# Side-chain choices in a minibinder for an acyl carrier protein

The target is an acyl carrier protein from Hyphomicrobiales.

Target sequence: MSSTFDRVADIIAETSEIDREEITPESHTIEDLGIDSLDFLDIVFAIDKEFGIKIPLEKWTQEVNEGQVPTEEYFVLKNLCAKIDELVAAKAAG

Starting 64-residue minibinder: PGLSPYDIRRLRRLAREYLEEGEEQGVNAAEYDGDMERALEEARTPFEAYLAMRRIVDEAVARQ

Predicted structure:
């Protein structure tokens, strides 16, 4: 059984051709890994399908752009995975 | 600069996949093809295109 981080990291490595070894829980998907916007969008879609959720990227981006939340809370992998876990739990409860 | 033709093709594929998800939930995807094209034409970045396309599908699903 793979952890949420392992599942997300595998998706990133497969989608963007980033070496799996470069992906850590502390990695910023855009600034550290250099994932371009289109690859990131593909990754989000693959995560949605993998976990059966819908990442509210519009809300997250708006909060970041308005200065309510630092980018790290959504785009550093350990934090992203925590958000994914929250979404999965919410989906299972509903 | 705006979206390249290659970027547009990738975003169209993503839009189709989202519409197919919506169809599984009862959305009439053909009703939203024009909205998707407009979102791609108006977007200055891939992220803006994604946000617009995501909203279109999510709102369509909510109406079912």
């Amino acid at each position: 059984m793979s952890s949420t981080f392992d599942r997300v990291a595998d998706i990133i490595a497969e989608t963007s051709e980033i070496d799996r070894e470069e992906i850590t829980p502390e990695s910023h998907t855009i600034e550290d890994l250099g994932i371009d916007s289109l690859d990131f969008l593909d990754i989000v879609f693959a995560i949605d399908k993998e976990f059966g959720i819908k990442i509210p990227l519009e809300k997250w981006t708006q909060e970041v752009n308005e200065g309510q939340v630092p980018t790290e809370e959504y785009f550093v992998l350990k934090n992203l995975c925590a958000k994914i876990d929250e979404l999965v739990a919410a989906k299972a409860a509903g | 600069p705006g979206l390249s033709p290659y970027d547009i093709r990738r975003l169209r594929r993503l839009a189709r996949e989202y519409l197919e998800e919506g169809e599984e939930q009862g959305v009439n995807a053909a009703e939203y093809d024009g909205d998707m094209e407009r979102a791609l034409e108006e977007a200055r970045t891939p992220f803006e295109a994604y946000l617009a396309m995501r909203r279109i599908v999510d709102e369509a699903v909510a109406r079912q």

All structures and binding changes described here are computed predictions, not experimental observations.

## Helix 1 beside target F45

The starting design is the first reference. Its E17, in helix 1, rests against target F45, and the first variant carries E17F. This mutation appears detrimental to predicted binding. The variant has no reliable docked structure, so contacts cannot explain why an aromatic ring fails to help beside another.

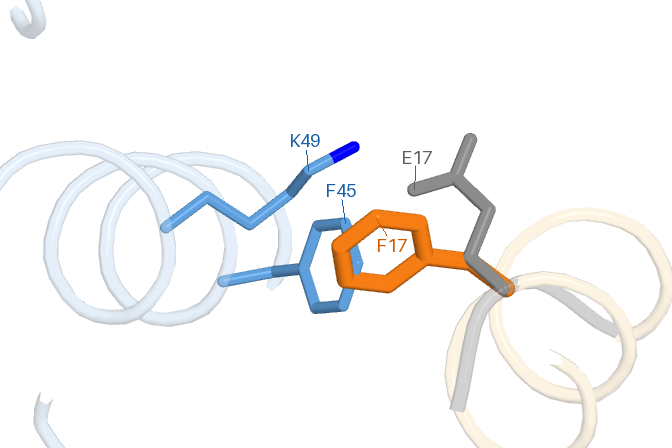
E17F laid onto the reference pose near target F45 and K49, with the old side chain gray, the new one orange and target residues blue. Only one of the repeated predictions is pictured each time, with dashes for its possible hydrogen bonds; the discussion ignores those that don't recur across predictions.

The next variant combines A15G and E21I in helix 1. Binder A15 has no steady target contact, and E21 only grazes target F45. The predicted verdict is a gain, and this variant becomes the reference. G15 makes no steady contact either, while I21 packs against target F45 and binder R13 loses its salt bridge to target D42. Better nonpolar cover for F45 is a plausible cause, although neither mutation is tested alone.

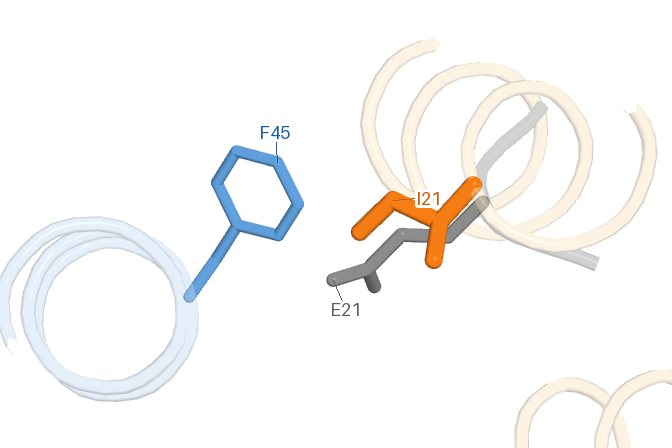
E21I beside target F45.

## Around target L38 and L41

Binder Y50, in helix 3, lies against target L41 and L57. If Y50F is applied to the reference, binding is predicted to go down. F50 keeps both contacts, and binder F47 gains packing against target S37 and L41. The mutation removes only a hydroxyl, which suggests that this group matters, but the contacts do not show why.

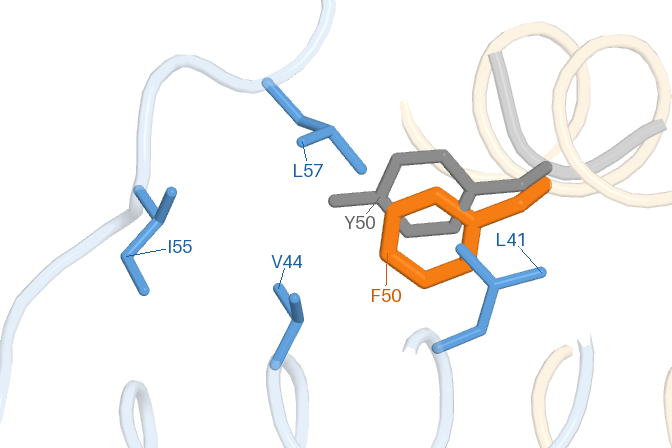
Y50F among target L41, V44, I55 and L57.

P46L and L51R together alter helix 3, where P46 touches target L38 and L51 touches target E58. The pair appears highly detrimental to predicted binding, and no dependable bound arrangement emerges. Arginine could in principle pair with E58, but losing the leucine's packing or the proline's backbone constraint may outweigh that. The two effects cannot be separated.

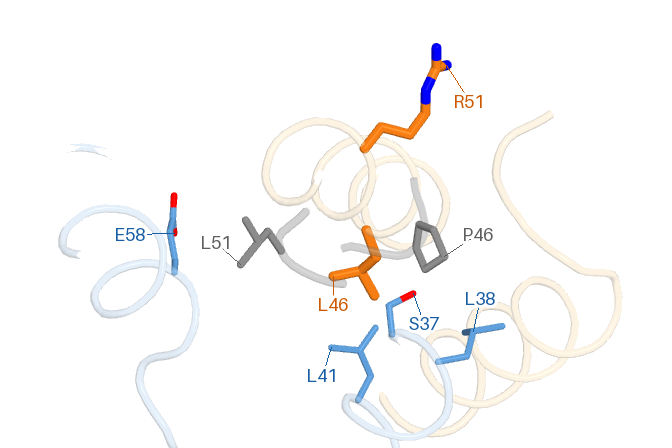
P46L and L51R laid onto the reference pose, with target S37, L38, L41 and E58.

L14N puts a small polar amide in helix 1, where leucine contacts both target L41 and F45. The computed verdict is a large loss. The binder can no longer be placed with confidence, probably because asparagine sheds water at a cost and finds no hydrogen-bond partner on these two hydrophobic side chains.

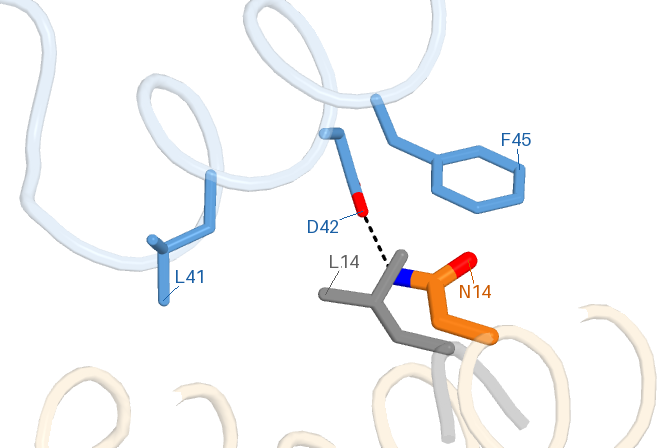
L14N near target L41, D42 and F45.

L14R changes the same leucine, this time alongside L51E in helix 3, whose leucine leans on target E58. If both are applied, binding is expected to go down sharply. No trustworthy pose results. Arginine would bring charge into a nonpolar contact, and glutamate would face another acid, so either could be responsible.

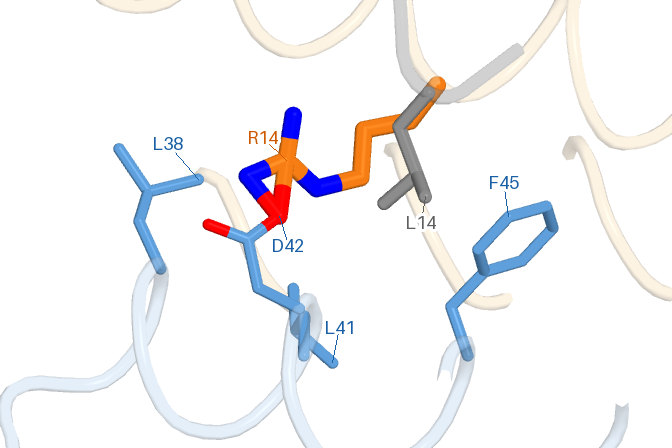
L14R with target L38, L41, D42 and F45.

## The salt bridges and aromatic side chains

Y50R and D58E both fall in helix 3. Y50 covers target L41 and L57, while D58 forms a salt bridge with target K54 in the reference. The combination appears strongly detrimental to modelled binding and leaves the binder's placement uncertain. Trading a ring for a charge beside two leucines could be costly, but this variant cannot assign the blame.

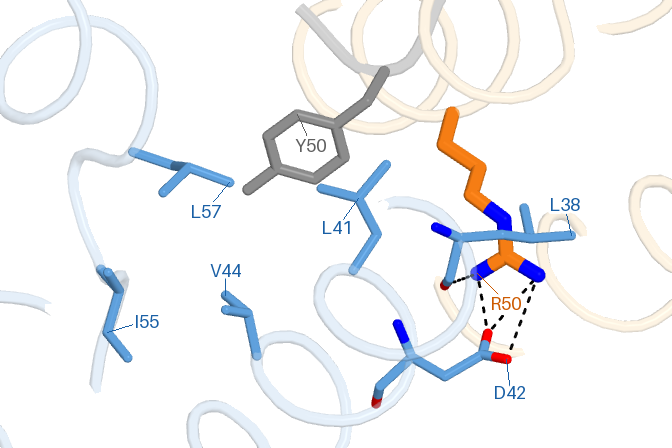
Y50R amid target L38, L41, D42, V44, I55 and L57.

D58E alone keeps the negative charge facing target K54 and lengthens the side chain by one methylene. The predicted verdict is a large loss, with no reliable complex to inspect. The salt bridge may depend on aspartate's shorter reach. Because D58E is enough to cause such a drop, the previous variant says little about Y50R itself.

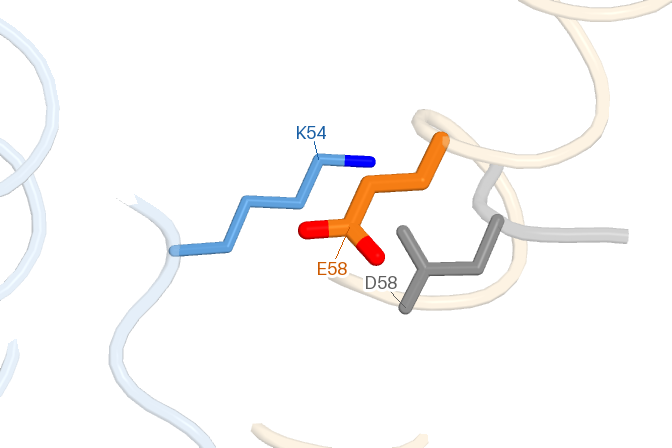
D58E beside target K54.

The next variant pairs Y18E in helix 1 with R55L in helix 3. Y18 packs against target F45 and hydrogen-bonds to target D48, whereas R55 has no persistent target contact. If these mutations are applied, predicted binding falls steeply. The bound geometry is unresolved. Glutamate would remove the ring and put like charges together near D48, though an effect of R55L cannot be excluded.

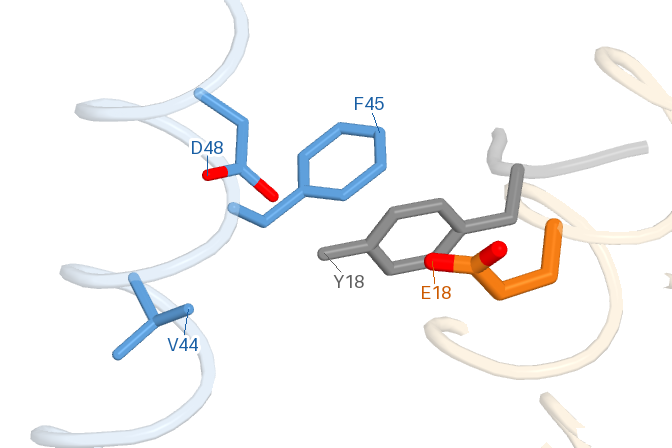
Y18E near target V44, F45 and D48.

R10K and D58Y change salt-bridging residues on both helices. R10, in helix 1, touches target L38 and pairs with target D39 and D42, while D58 pairs with target K54. Together the mutations appear very harmful to predicted binding, and no convincing pose is found. Lysine may span two acids less well than arginine, and tyrosine lacks aspartate's charge, but their shares of the loss are unknown.

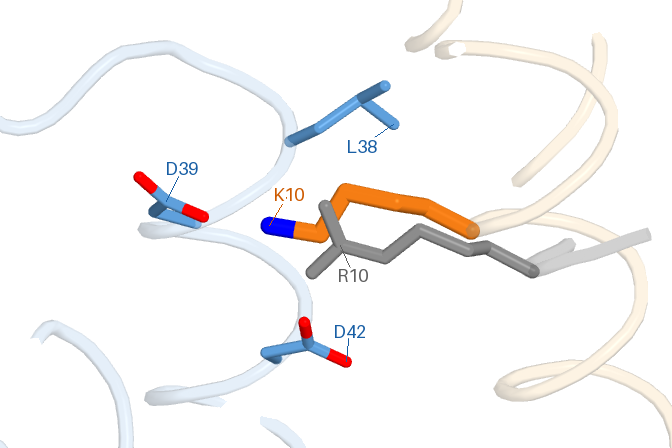
R10K facing target L38, D39 and D42.

Y50E replaces the binder ring that lies on target L41 and L57 with an acid. The modelled verdict is a heavy loss. The variant has no settled position on the target, and the likely reason is that a carboxylate is a poor partner for two leucines. The milder loss with Y50F fits the idea that the ring supplies much of this position's value.

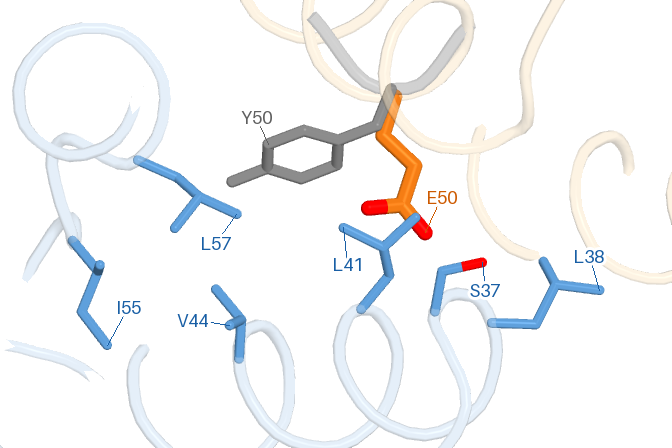
Y50E laid onto the reference pose, with target S37, L38, L41, V44, I55 and L57.

F47Y and Y50I alter neighbouring rings on helix 3. F47 contacts target L57 and T61, and Y50 contacts target L41 and L57. If both are applied, binding is predicted to drop far below that of the reference. No reliable contacts can be read. The added hydroxyl may fit poorly at position 47, or isoleucine may fail to fill the tyrosine's space. The reference is still the A15G and E21I variant.

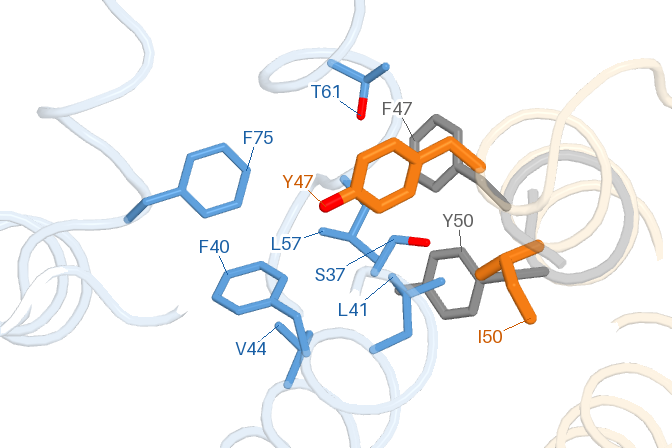
F47Y and Y50I with nearby target residues, including L41, V44, L57 and T61.

## Beside target L38 and L57

D7E lengthens an acidic side chain early in helix 1, where aspartate rests against target L38. The mutation appears highly beneficial to predicted binding and joins the reference. E7 only brushes L38, while binder Y6 now packs against it. An aromatic ring probably suits this leucine better than a carboxylate does, so the benefit may come through the mutated residue's neighbour. The same substitution at position 58 has the opposite outcome, which shows how much a conservative change depends on its setting.

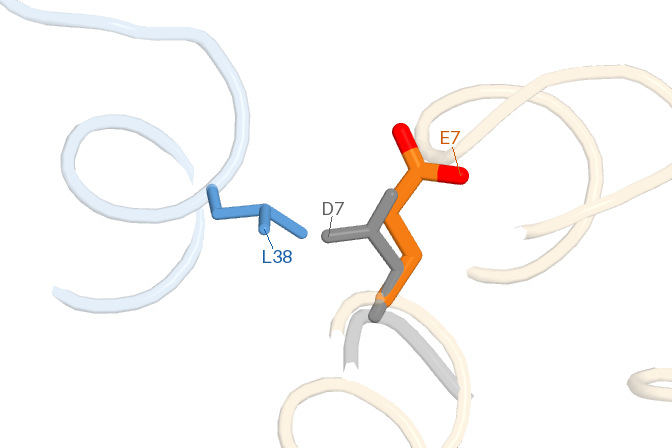
D7E beside target L38.

F47L puts a smaller hydrophobic residue in helix 3, where the ring meets target L57 and T61. The computed verdict is a loss. L47 keeps L57 but no longer reaches T61. Elsewhere, binder E7 gains contact with target L38, and binder Y18 loses its hydrogen bond to target D48. Leucine seems too short for this site, and the binder may shift as a result.

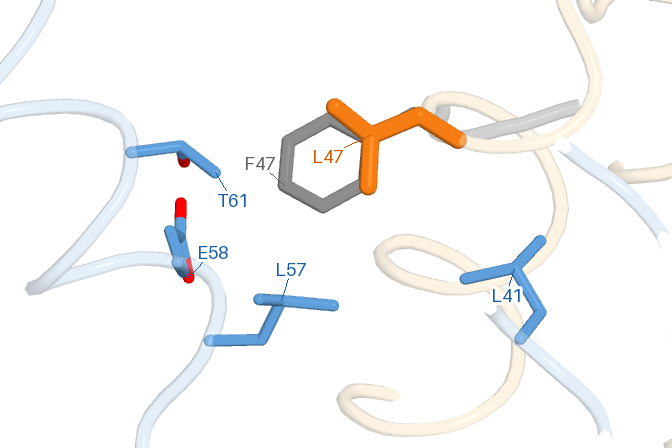
F47L among target L41, L57, E58 and T61.

## Helix 1 along target D39, D42 and F45

E17W places tryptophan where the binder's glutamate touches target F45. If it is applied, binding is expected to go up, and the mutation is carried forward. W17 packs against both target F45 and D42, suggesting that the broad indole covers more of the surface. Aromatic character alone is an unlikely explanation, given the loss with E17F, although that mutation is tested on an earlier reference.

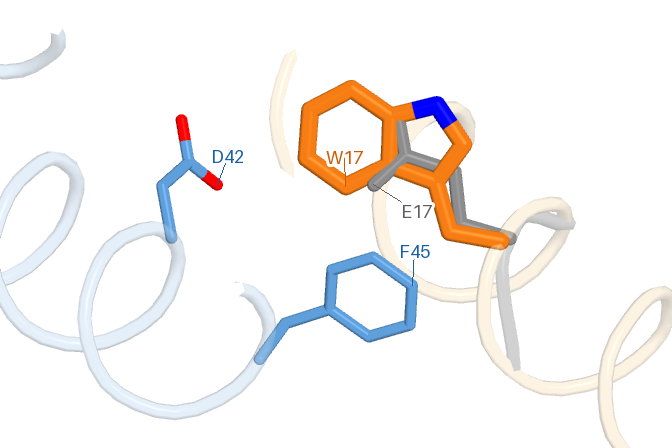
E17W with target D42 and F45.

Next door, Y18T shortens the binder side chain that contacts target F45 and hydrogen-bonds to target D48. It appears severely detrimental to predicted binding. T18 hardly reaches F45, and the hydrogen bond is gone. Binder W17 also loses target D42, binder Y50 loses target L57, and binder R54 loses its hydrogen bond to the backbone of target I55, while binder F47 gains target F40 and L41. Such widespread changes suggest that tyrosine helps seat both helices.

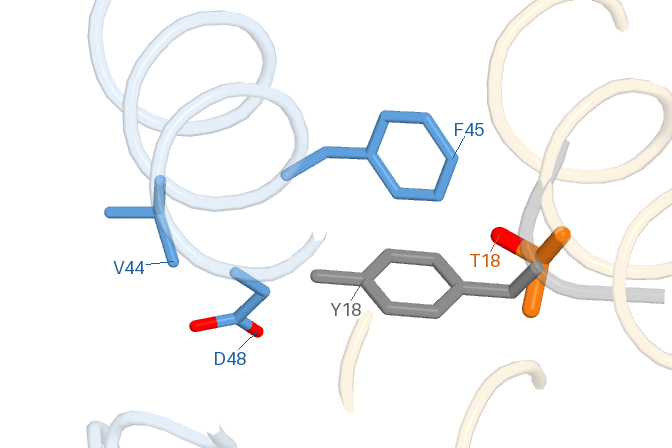
Y18T near target V44, F45 and D48.

R10G removes the binder side chain that lies along target L38 and bridges target D39 and D42. The predicted verdict is a large loss. G10 makes only glancing contact with L38, and both salt bridges vanish. Binder P46 moves from target L38 to S37, binder W17 loses target D42, and binder Y18 loses its hydrogen bond to target D48. Lost charge pairing is the likely cause, perhaps compounded by glycine's flexibility in a helix.

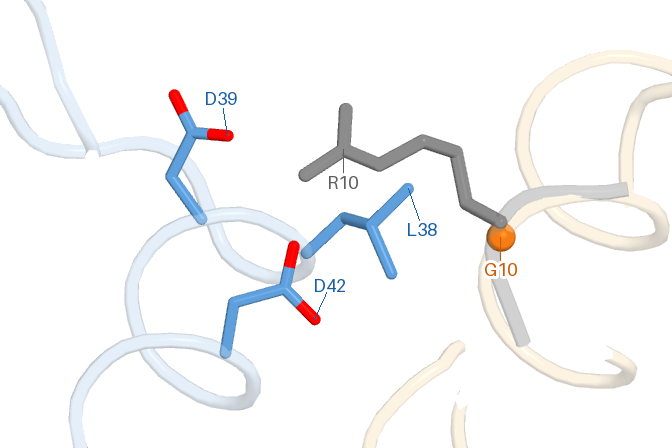
R10G opposite target L38, D39 and D42.

R10M replaces that same arginine with a long, uncharged side chain beside target L38, D39 and D42. If it is applied, modelled binding goes down sharply, and the complex has no dependable pose. Methionine suits helices and offers nonpolar surface, but it cannot form salt bridges. Together with R10G, this points to charge pairing as a central part of arginine's role.

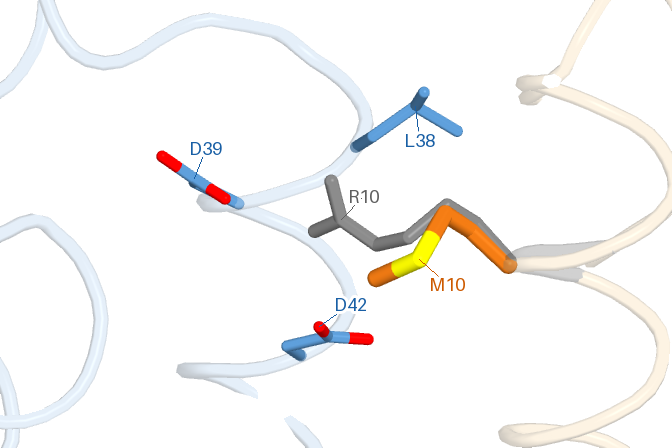
R10M laid onto the reference pose near target L38, D39 and D42.

## The whole interface

The best design carries D7E, A15G, E17W and E21I, and it is predicted to bind far better than the start, with a confidently modelled interface.

Final sequence: PGLSPYEIRRLRRLGRWYLEIGEEQGVNAAEYDGDMERALEEARTPFEAYLAMRRIVDEAVARQ

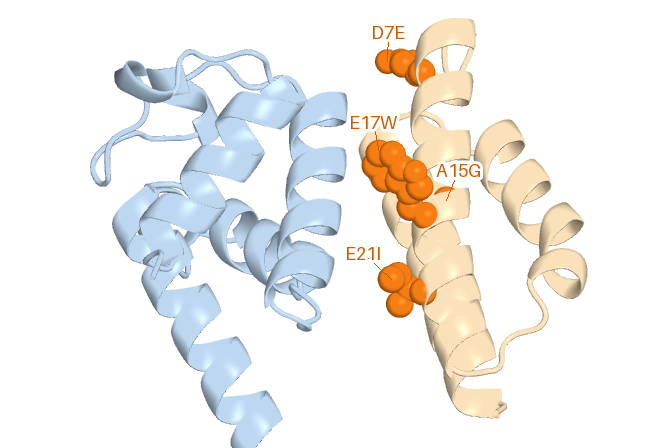
The final complex, with the target pale blue, the binder pale orange and the side chains that differ from the start shown as orange spheres.

The predictions favor a binder that covers target L38, L41, F45 and L57 with nonpolar side chains. On binder helix 1, Y6 and L11 meet target L38, with glutamate preferred to aspartate at position 7. Binder L14 spans target L41 and F45, and binder W17, Y18 and I21 gather around F45. On binder helix 3, P46 meets target L38 and L51 meets target E58, while the rings beside target L57 do best as phenylalanine at position 47 and tyrosine at position 50.

Around this surface, the predictions favor polar partners with the right charge and reach. Binder R10 pairs with target D39 and D42, and binder R13 again pairs with D42 in the final design. Binder Y18 hydrogen-bonds to target D48, binder R54 to the backbone of target I55, and the short acid at binder position 58 pairs with target K54.

The changes to avoid, by these predictions, are an uncharged residue at binder position 10, a polar one at 14, smaller side chains at 18 or 47, and an acid at 50. Even close substitutes such as Y50F and D58E lower predicted binding, so each position needs a matching shape as well as matching chemistry.